The target is a DUF1488 domain-containing protein from Pseudomonas.

Target sequence: MAKTVSIPVDHFIGNGETPVLIVGRLWSAEQDTAALILANNLTEADAFFADALHASAGNTEADRQELIADHGSDHIITSRTLLT

Starting minibinder sequence: LPNLTRREKTRLGAEAFLRDVDRAARRDGLRAAGLEVNVLPDDRPVIGPLVRREPGQSEEAFRAVRAAMKRIMIAVYRRWRRAGTQTVPLPQ

A model of the two together, with the target as the first chain:
Amino acid sequence: MAKTVSIPVDHFIGNGETPVLIVGRLWSAEQDTAALILANNLTEADAFFADALHASAGNTEADRQELIADHGSDHIITSRTLLT
Amino acid sequence: LPNLTRREKTRLGAEAFLRDVDRAARRDGLRAAGLEVNVLPDDRPVIGPLVRREPGQSEEAFRAVRAAMKRIMIAVYRRWRRAGTQTVPLPQ
């Protein structure tokens, strides 16, 4: 018999976190990526989004620092939407 | 019954959420390619890249697909919030 589990949505989101839909890209990319970010505030959400973009690209810390040196930041945010 | 950790539940929930998003996108005739769940070290899911511009795709077509995927992700999230829980299959 197949087994299932019930997951409370608050477990997925976490208590006190504000889900944010962020659209943006690394300066090195030509295409935007949309991601749902669970964070305590928008500054943390931006940082998590950047980390996810670098992880997806296979980037090292040196790659990140090169973008920051070249552009003043490693990524661009096109939009943020709070999901309430 | 398996005793899942918080990290395992977060992963399963995020993967199921992405499957709902992909299913909705396919139903609407949109292509949802390469959906991944990126779990950050603090057991917080980051839903990976959903919308990349295809080779040869115009900027207007890309913006339209991006907007449609954003609306779908918002709609699925709101449905999950209204339900309060989600029942997902256990792996293997």

All structures and binding outcomes described here were predicted by computer, not measured.

## Mutant 1: positions 62 and 74

F62→Y and I74→V together were expected to leave binding about the same. The binder's F62 had only grazed target Q31 and D32, whereas tyrosine hydrogen-bonded to the D32 backbone. Valine at 74, though shorter than isoleucine, still rested against target L83. The starting design remained the current lead.

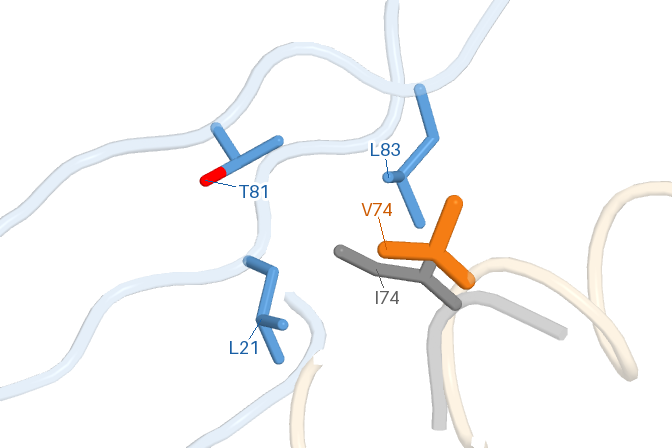
I74→V near target L21, T81 and L83, with the old side chain in gray, the new one in orange and target residues in blue. Dashes in these pictures mark polar contacts in a single prediction; only those that persist from model to model count as bonds in the text.

## Mutant 2: positions 62 and 78

Pairing F62→R with R78→A was expected neither to help nor to hurt. Arginine at 62 only brushed target D32, forming no salt bridge despite their opposite charges. The binder's R78 had made just a glancing contact with target T84, so alanine probably had little to lose. Neither substitution was kept.

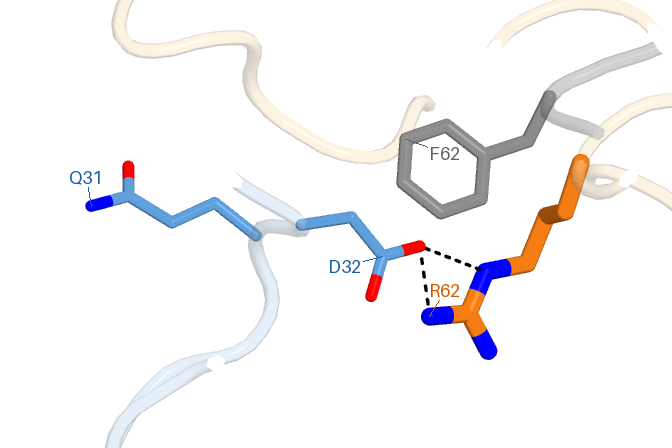
F62→R beside target Q31 and D32.

## Mutant 3: positions 1, 62 and 88

The combination of L1→Y, F62→K and V88→Y left predicted binding unchanged. Both tyrosines leaned on target V5, and Y88 preserved valine's backbone hydrogen bond to that residue and its contact with target I7. Lysine at 62 scarcely reached target E30, while binder I47 lost its packing against target L36. The current lead stood.

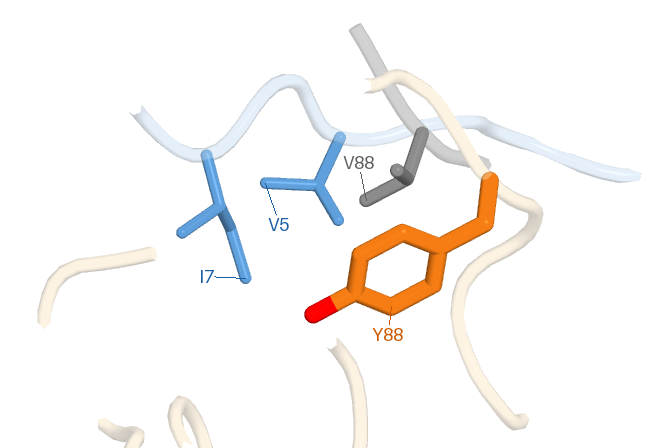
V88→Y next to target V5 and I7.

## Mutant 4: position 66

On its own, R66→Q was expected to make no real difference. Arginine had formed a salt bridge with target D32, while glutamine merely skimmed target V23 and A34. Elsewhere, binder R6 gained contact with target H11. The mutant was not adopted, but it suggested that this salt bridge was dispensable.

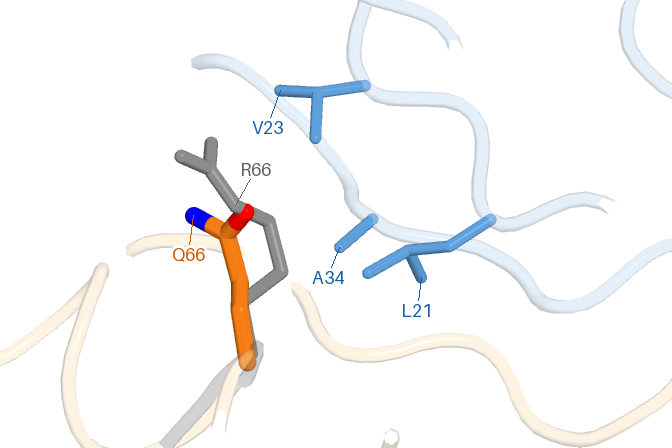
R66→Q near target L21, V23 and A34, with the old binder overlaid on the new pose.

## Mutant 5: positions 9 and 47

No change in binding was expected from K9→R with I47→M. Arginine settled against target H11, which lysine had only grazed. Methionine kept isoleucine's backbone hydrogen bond and packing with target L36, and binder M73 now touched L36 too. These conservative substitutions, one preserving charge and the other hydrophobicity, were left behind.

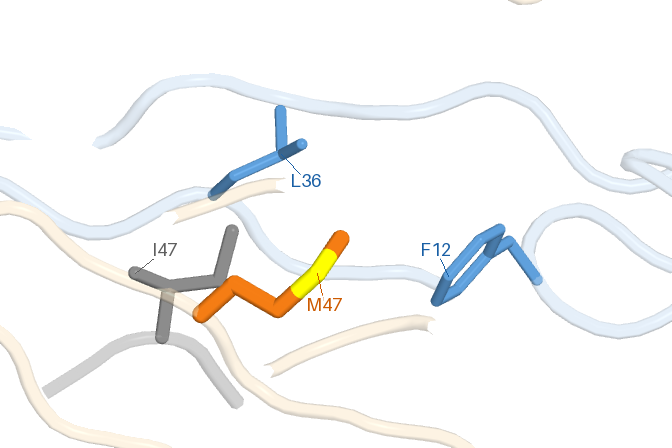
I47→M with target F12 and L36.

## Mutant 6: positions 62, 77 and 88

F62→K, Y77→K and V88→I were together expected to hurt binding. The mutant could not be placed reliably on the target, so only the old contacts offered clues. Binder Y77 had lain against target I13, P19 and L83 and hydrogen-bonded to the L83 backbone, a largely nonpolar setting ill suited to a charge. Since mutant 3 had tolerated K62 and a larger residue at 88, Y77→K was the likeliest cause, though it was not tested alone. All three were dropped.

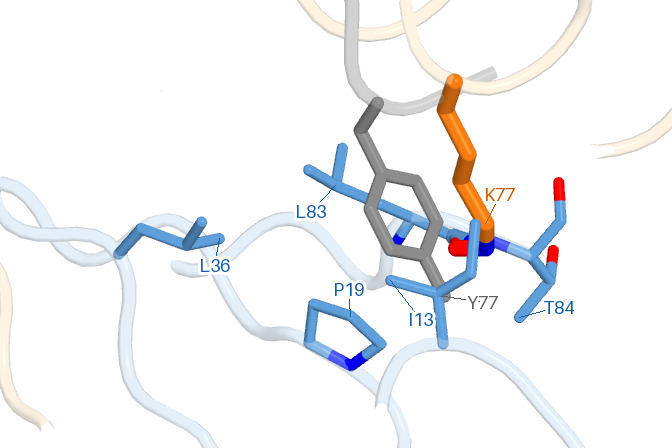
Y77→K among target I13, P19, L36, L83 and T84.

## Mutant 7: positions 13, 87 and 89

A mutant carrying G13→P, T87→I and P89→A was expected to bind less well and was discarded. It gave no dependable model of the complex. In the current lead, G13 sat in the first helix near target I7 and F12, T87 touched target T4 and hydrogen-bonded to S6, and P89 grazed target K3 and T4. Proline can disrupt a helix, and isoleucine lacks threonine's hydroxyl, so either might have contributed.

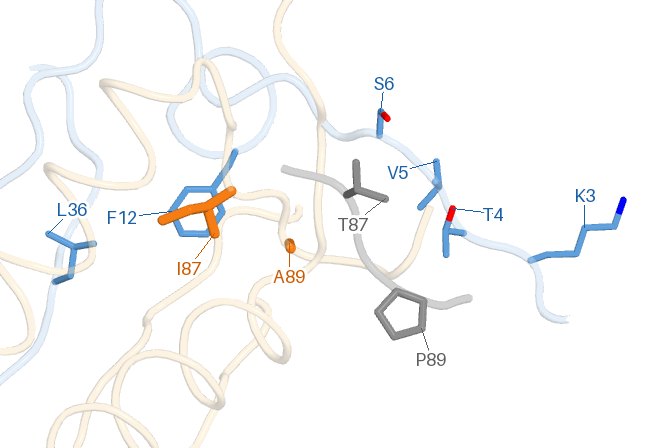
T87→I and P89→A near target K3, T4, V5 and S6, with the mutant overlaid on the earlier design's pose.

## Mutant 8: position 86

Q86→V was predicted to be neutral. Valine, which suits strands, maintained the backbone hydrogen bond from the binder's third strand to target I7 and added contact with target F12. Binder L50 and M73 also picked up target T33 and L36, respectively. The contacts did not explain why this extra packing brought no benefit, and Q86 stayed.

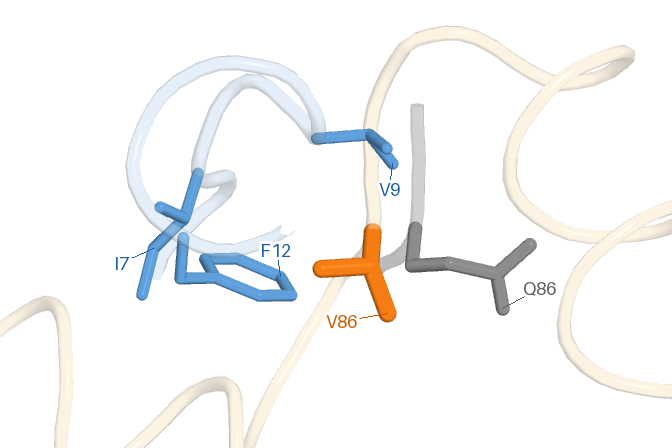
Q86→V beside target I7, V9 and F12.

## Mutant 9: positions 13, 42 and 66

Together, G13→L, D42→G and R66→I were expected to help. Where glycine had hardly reached the target, leucine extended from the first helix onto target I7, V9, H11 and F12. Loop position 42 made no lasting contact before or after, and isoleucine at 66 gave up the salt bridge to target D32. Binder L12 gained contact with target I7, while the losses included binder K70's hydrogen bond to target T81.

Covering a mostly hydrophobic patch with a helix-friendly side chain was the most plausible explanation, although no mutant isolated it. All three substitutions passed into the current lead.

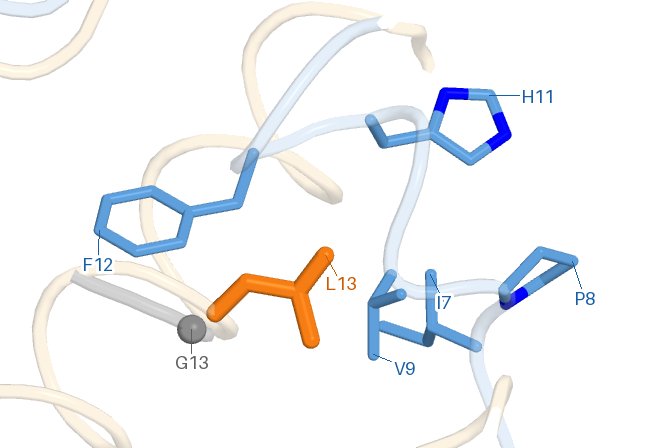
G13→L among target I7, P8, V9, H11 and F12.

## Mutant 10: positions 45 and 81

With P45→N and R81→I, expected binding held steady. Proline had rested on target L38 and F48, whereas asparagine made a backbone hydrogen bond to L38, and neighboring binder V46 took up contact with target F48 and A52. Isoleucine at 81 touched target I13 as arginine had. This apparently even trade was not carried forward.

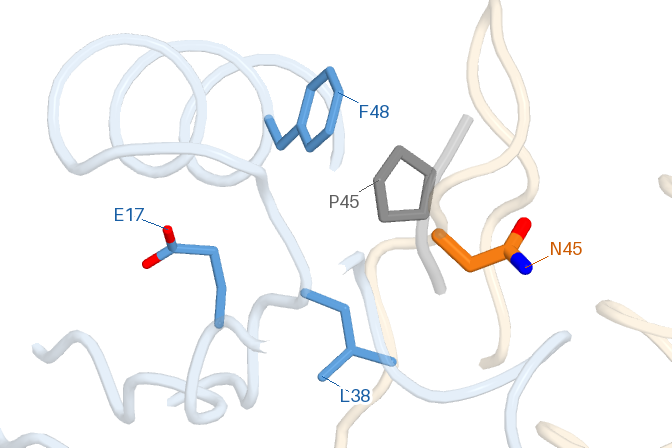
P45→N near target E17, L38 and F48.

## Mutant 11: positions 38 and 81

Neither help nor harm was expected from N38→Y plus R81→D. Tyrosine reached from the binder's first strand to target A55 and S56, where asparagine had had no stable partner. Aspartate at 81 lost arginine's contact with target I13. The effects may have cancelled or may both have been small, and the current lead was retained.

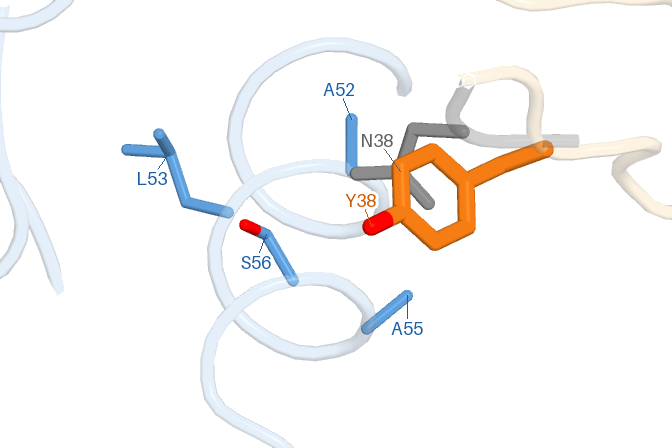
N38→Y alongside target A52, L53, A55 and S56.

## Mutant 12: position 80

W80→F made little difference to predicted binding. From the binder's second helix, phenylalanine covered target V9 and F12 just as tryptophan had, suggesting that a smaller aromatic side chain was enough for this patch. The current lead kept W80.

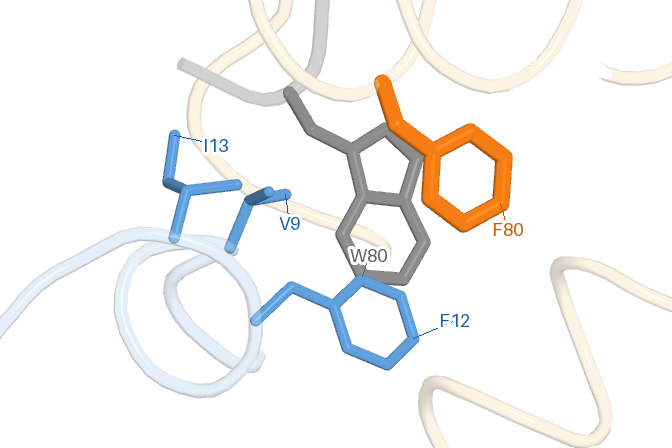
W80→F with target V9, F12 and I13.

## Mutant 13: positions 13, 47 and 80

Combining L13→F, I47→Y and W80→A was expected to hurt. Leucine at 13 had spanned target I7, V9, H11 and F12, but phenylalanine held only F12, and binder K9 and T10 lost their contacts with target H11. Tyrosine at 47 exchanged packing on target I37 and A52 for packing and a backbone hydrogen bond at L36. Alanine at 80 left target F12 and scarcely reached V9. Poorer coverage around target V9 and F12 was a reasonable explanation, but no single substitution could be blamed, and none was kept.

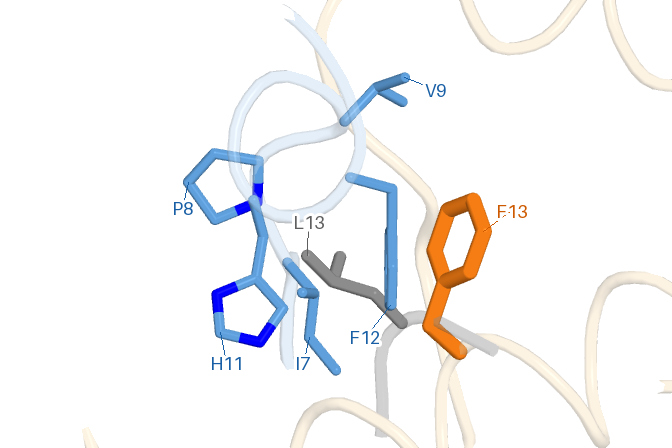
L13→F among target I7, P8, V9, H11 and F12.

## Mutant 14: position 49

The single substitution P49→V was expected to help greatly. Proline, in the binder's second strand, had only skimmed target A34, A35 and L36, whereas valine formed a backbone hydrogen bond with L36. Proline has no backbone NH to donate, so replacing it probably let the two strands pair properly.

In the starting design, binder I47 had been the backbone partner of target L36; here it paired with L38. Binder F17 also gained contact with target L38, and binder E36 and N38 met target F48 as binder R44 left it. This mutant became the current lead.

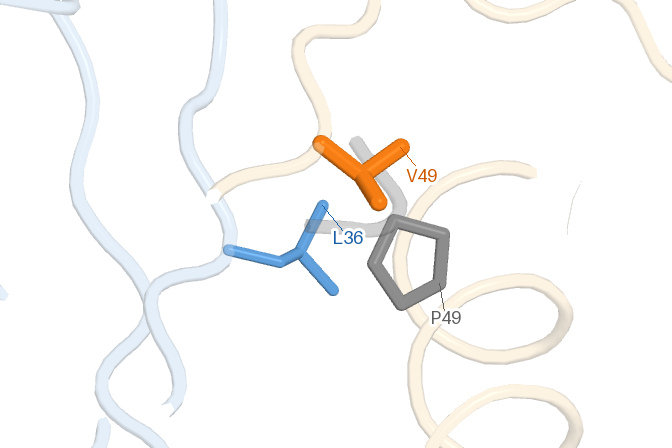
P49→V next to target L36.

## Mutant 15: positions 50 and 86

L50→P with Q86→V was expected to have no net effect. Position 50 moved from target A35 to Q31, while valine at 86 kept the backbone hydrogen bond to target I7. The binder shifted on the target, its F17 sliding from target L38 to L36 and its E36 trading target F48 for a hydrogen bond to S56. Proline thus seemed tolerable at 50, right beside a position where it had been costly. The current lead was unchanged.

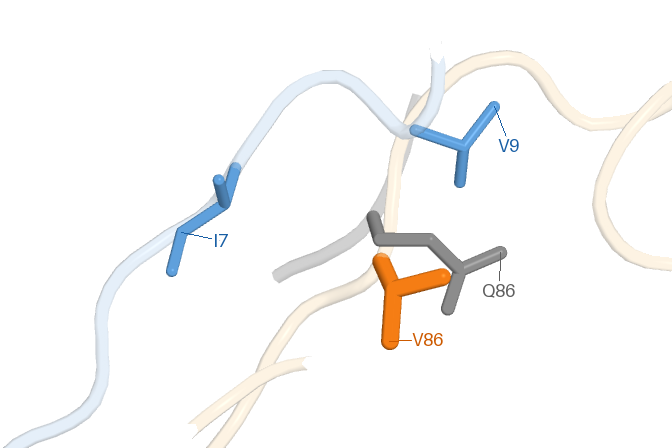
Q86→V near target I7 and V9.

## Mutant 16: position 81

Predicted binding stayed level with R81→M. Arginine had hydrogen-bonded to the backbone of target V9 and I13 and lain against V9, and methionine retained only the packing. Those bonds probably added little, as is common where water can supply the same interactions. The substitution was not taken up.

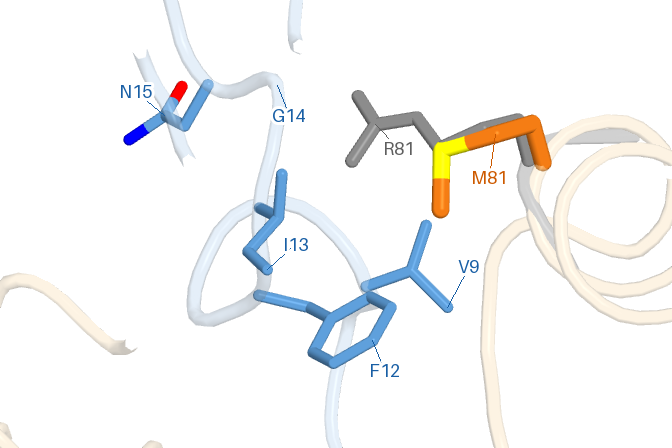
R81→M beside target V9, F12, I13, G14 and N15.

## Mutant 17: positions 38, 44 and 62

N38→I, R44→Y and F62→K were expected to hurt badly as a set. Binder R44 had formed salt bridges with target E17 and E44; tyrosine hydrogen-bonded to E17 and touched target L38 and F48, but carried no charge. Position 38 moved from target F48 to A52 and S56. Binder F62, by now resting on target R25, D32 and T33, gave way to a lysine that met target E30 and Q31.

The whole binder shifted, and its F17, E36 and L40 lost their respective contacts with target L38, F48 and E44. Any of the substitutions could have contributed, even F62→K, which mutant 3 had tolerated in a different setting. All were rejected.

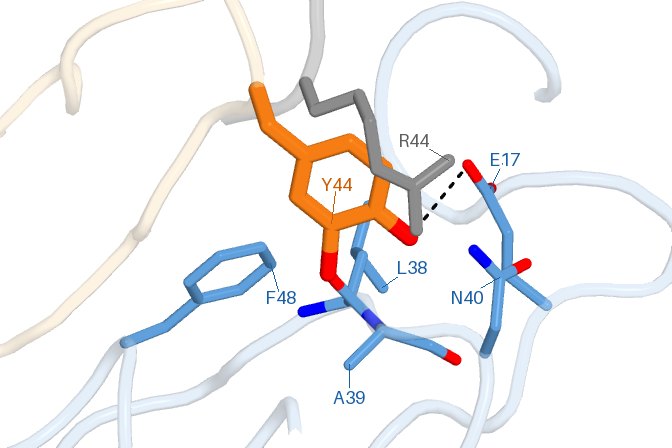
R44→Y near target E17, L38, N40 and F48, with the old binder overlaid on the new pose.

## Mutant 18: positions 47 and 73

Made together, I47→V and M73→L were expected to help. Valine kept the backbone hydrogen bond to target L38 and the packing on F12 and L38, but no longer reached target I13. Leucine at 73 only brushed target L36, where methionine had lain against L21 and L36. Binder L13, L50 and F62 gained contact with target V9, T33 and A34, respectively, while binder R44 lost its salt bridge to target E44. Shorter side chains may have let the surfaces settle together, but the contacts did not show which substitution mattered. Both entered the current lead.

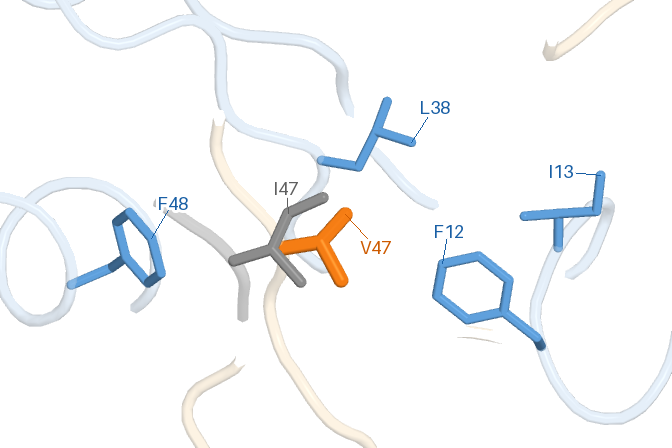
I47→V among target F12, I13, L38 and F48.

## The resulting design

Mutant 18 was the best design overall and was predicted to bind far better than the start. It carried G13→L, D42→G, I47→V, P49→V, R66→I and M73→L.

Final sequence: LPNLTRREKTRLLAEAFLRDVDRAARRDGLRAAGLEVNVLPGDRPVVGVLVRREPGQSEEAFRAVIAAMKRILIAVYRRWRRAGTQTVPLPQ

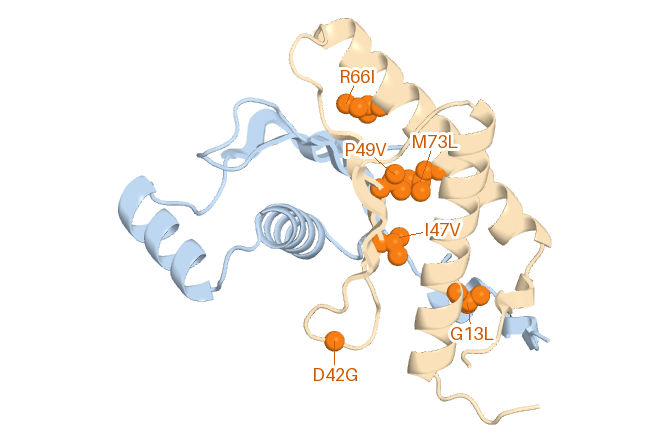
The whole final complex, with the target in pale blue, the binder in pale orange and side chains that differ from the start as orange spheres.

## What this target wants from a binder

The predictions favored a binder that paired its backbone with two stretches of the target. Binder V47, V49, V51 and R53 hydrogen-bonded to target L38, L36, A34 and D32, while binder G84, Q86, V88 and L90 did so with target V9, I7, V5 and K3. The clearest preference was at binder position 49, for a strand-forming residue with a backbone NH, such as valine.

The models also favored hydrophobic cover over target I7, V9, F12 and I13. On the binder, that meant leucine at 13, an aromatic residue at 80 and tyrosine at 77, with compact valine at 47 accompanied by leucine at 73. Most of these preferences were inferred from combined substitutions. Binder positions 66, 81 and 86 were more permissive, and an extra contact often brought no predicted gain.

The predictions argued most directly against proline at binder position 49. They also disfavored combinations that put proline or phenylalanine at 13, lysine at 77 or alanine at 80, and they strongly disfavored replacing binder N38, R44 and F62 together with isoleucine, tyrosine and lysine.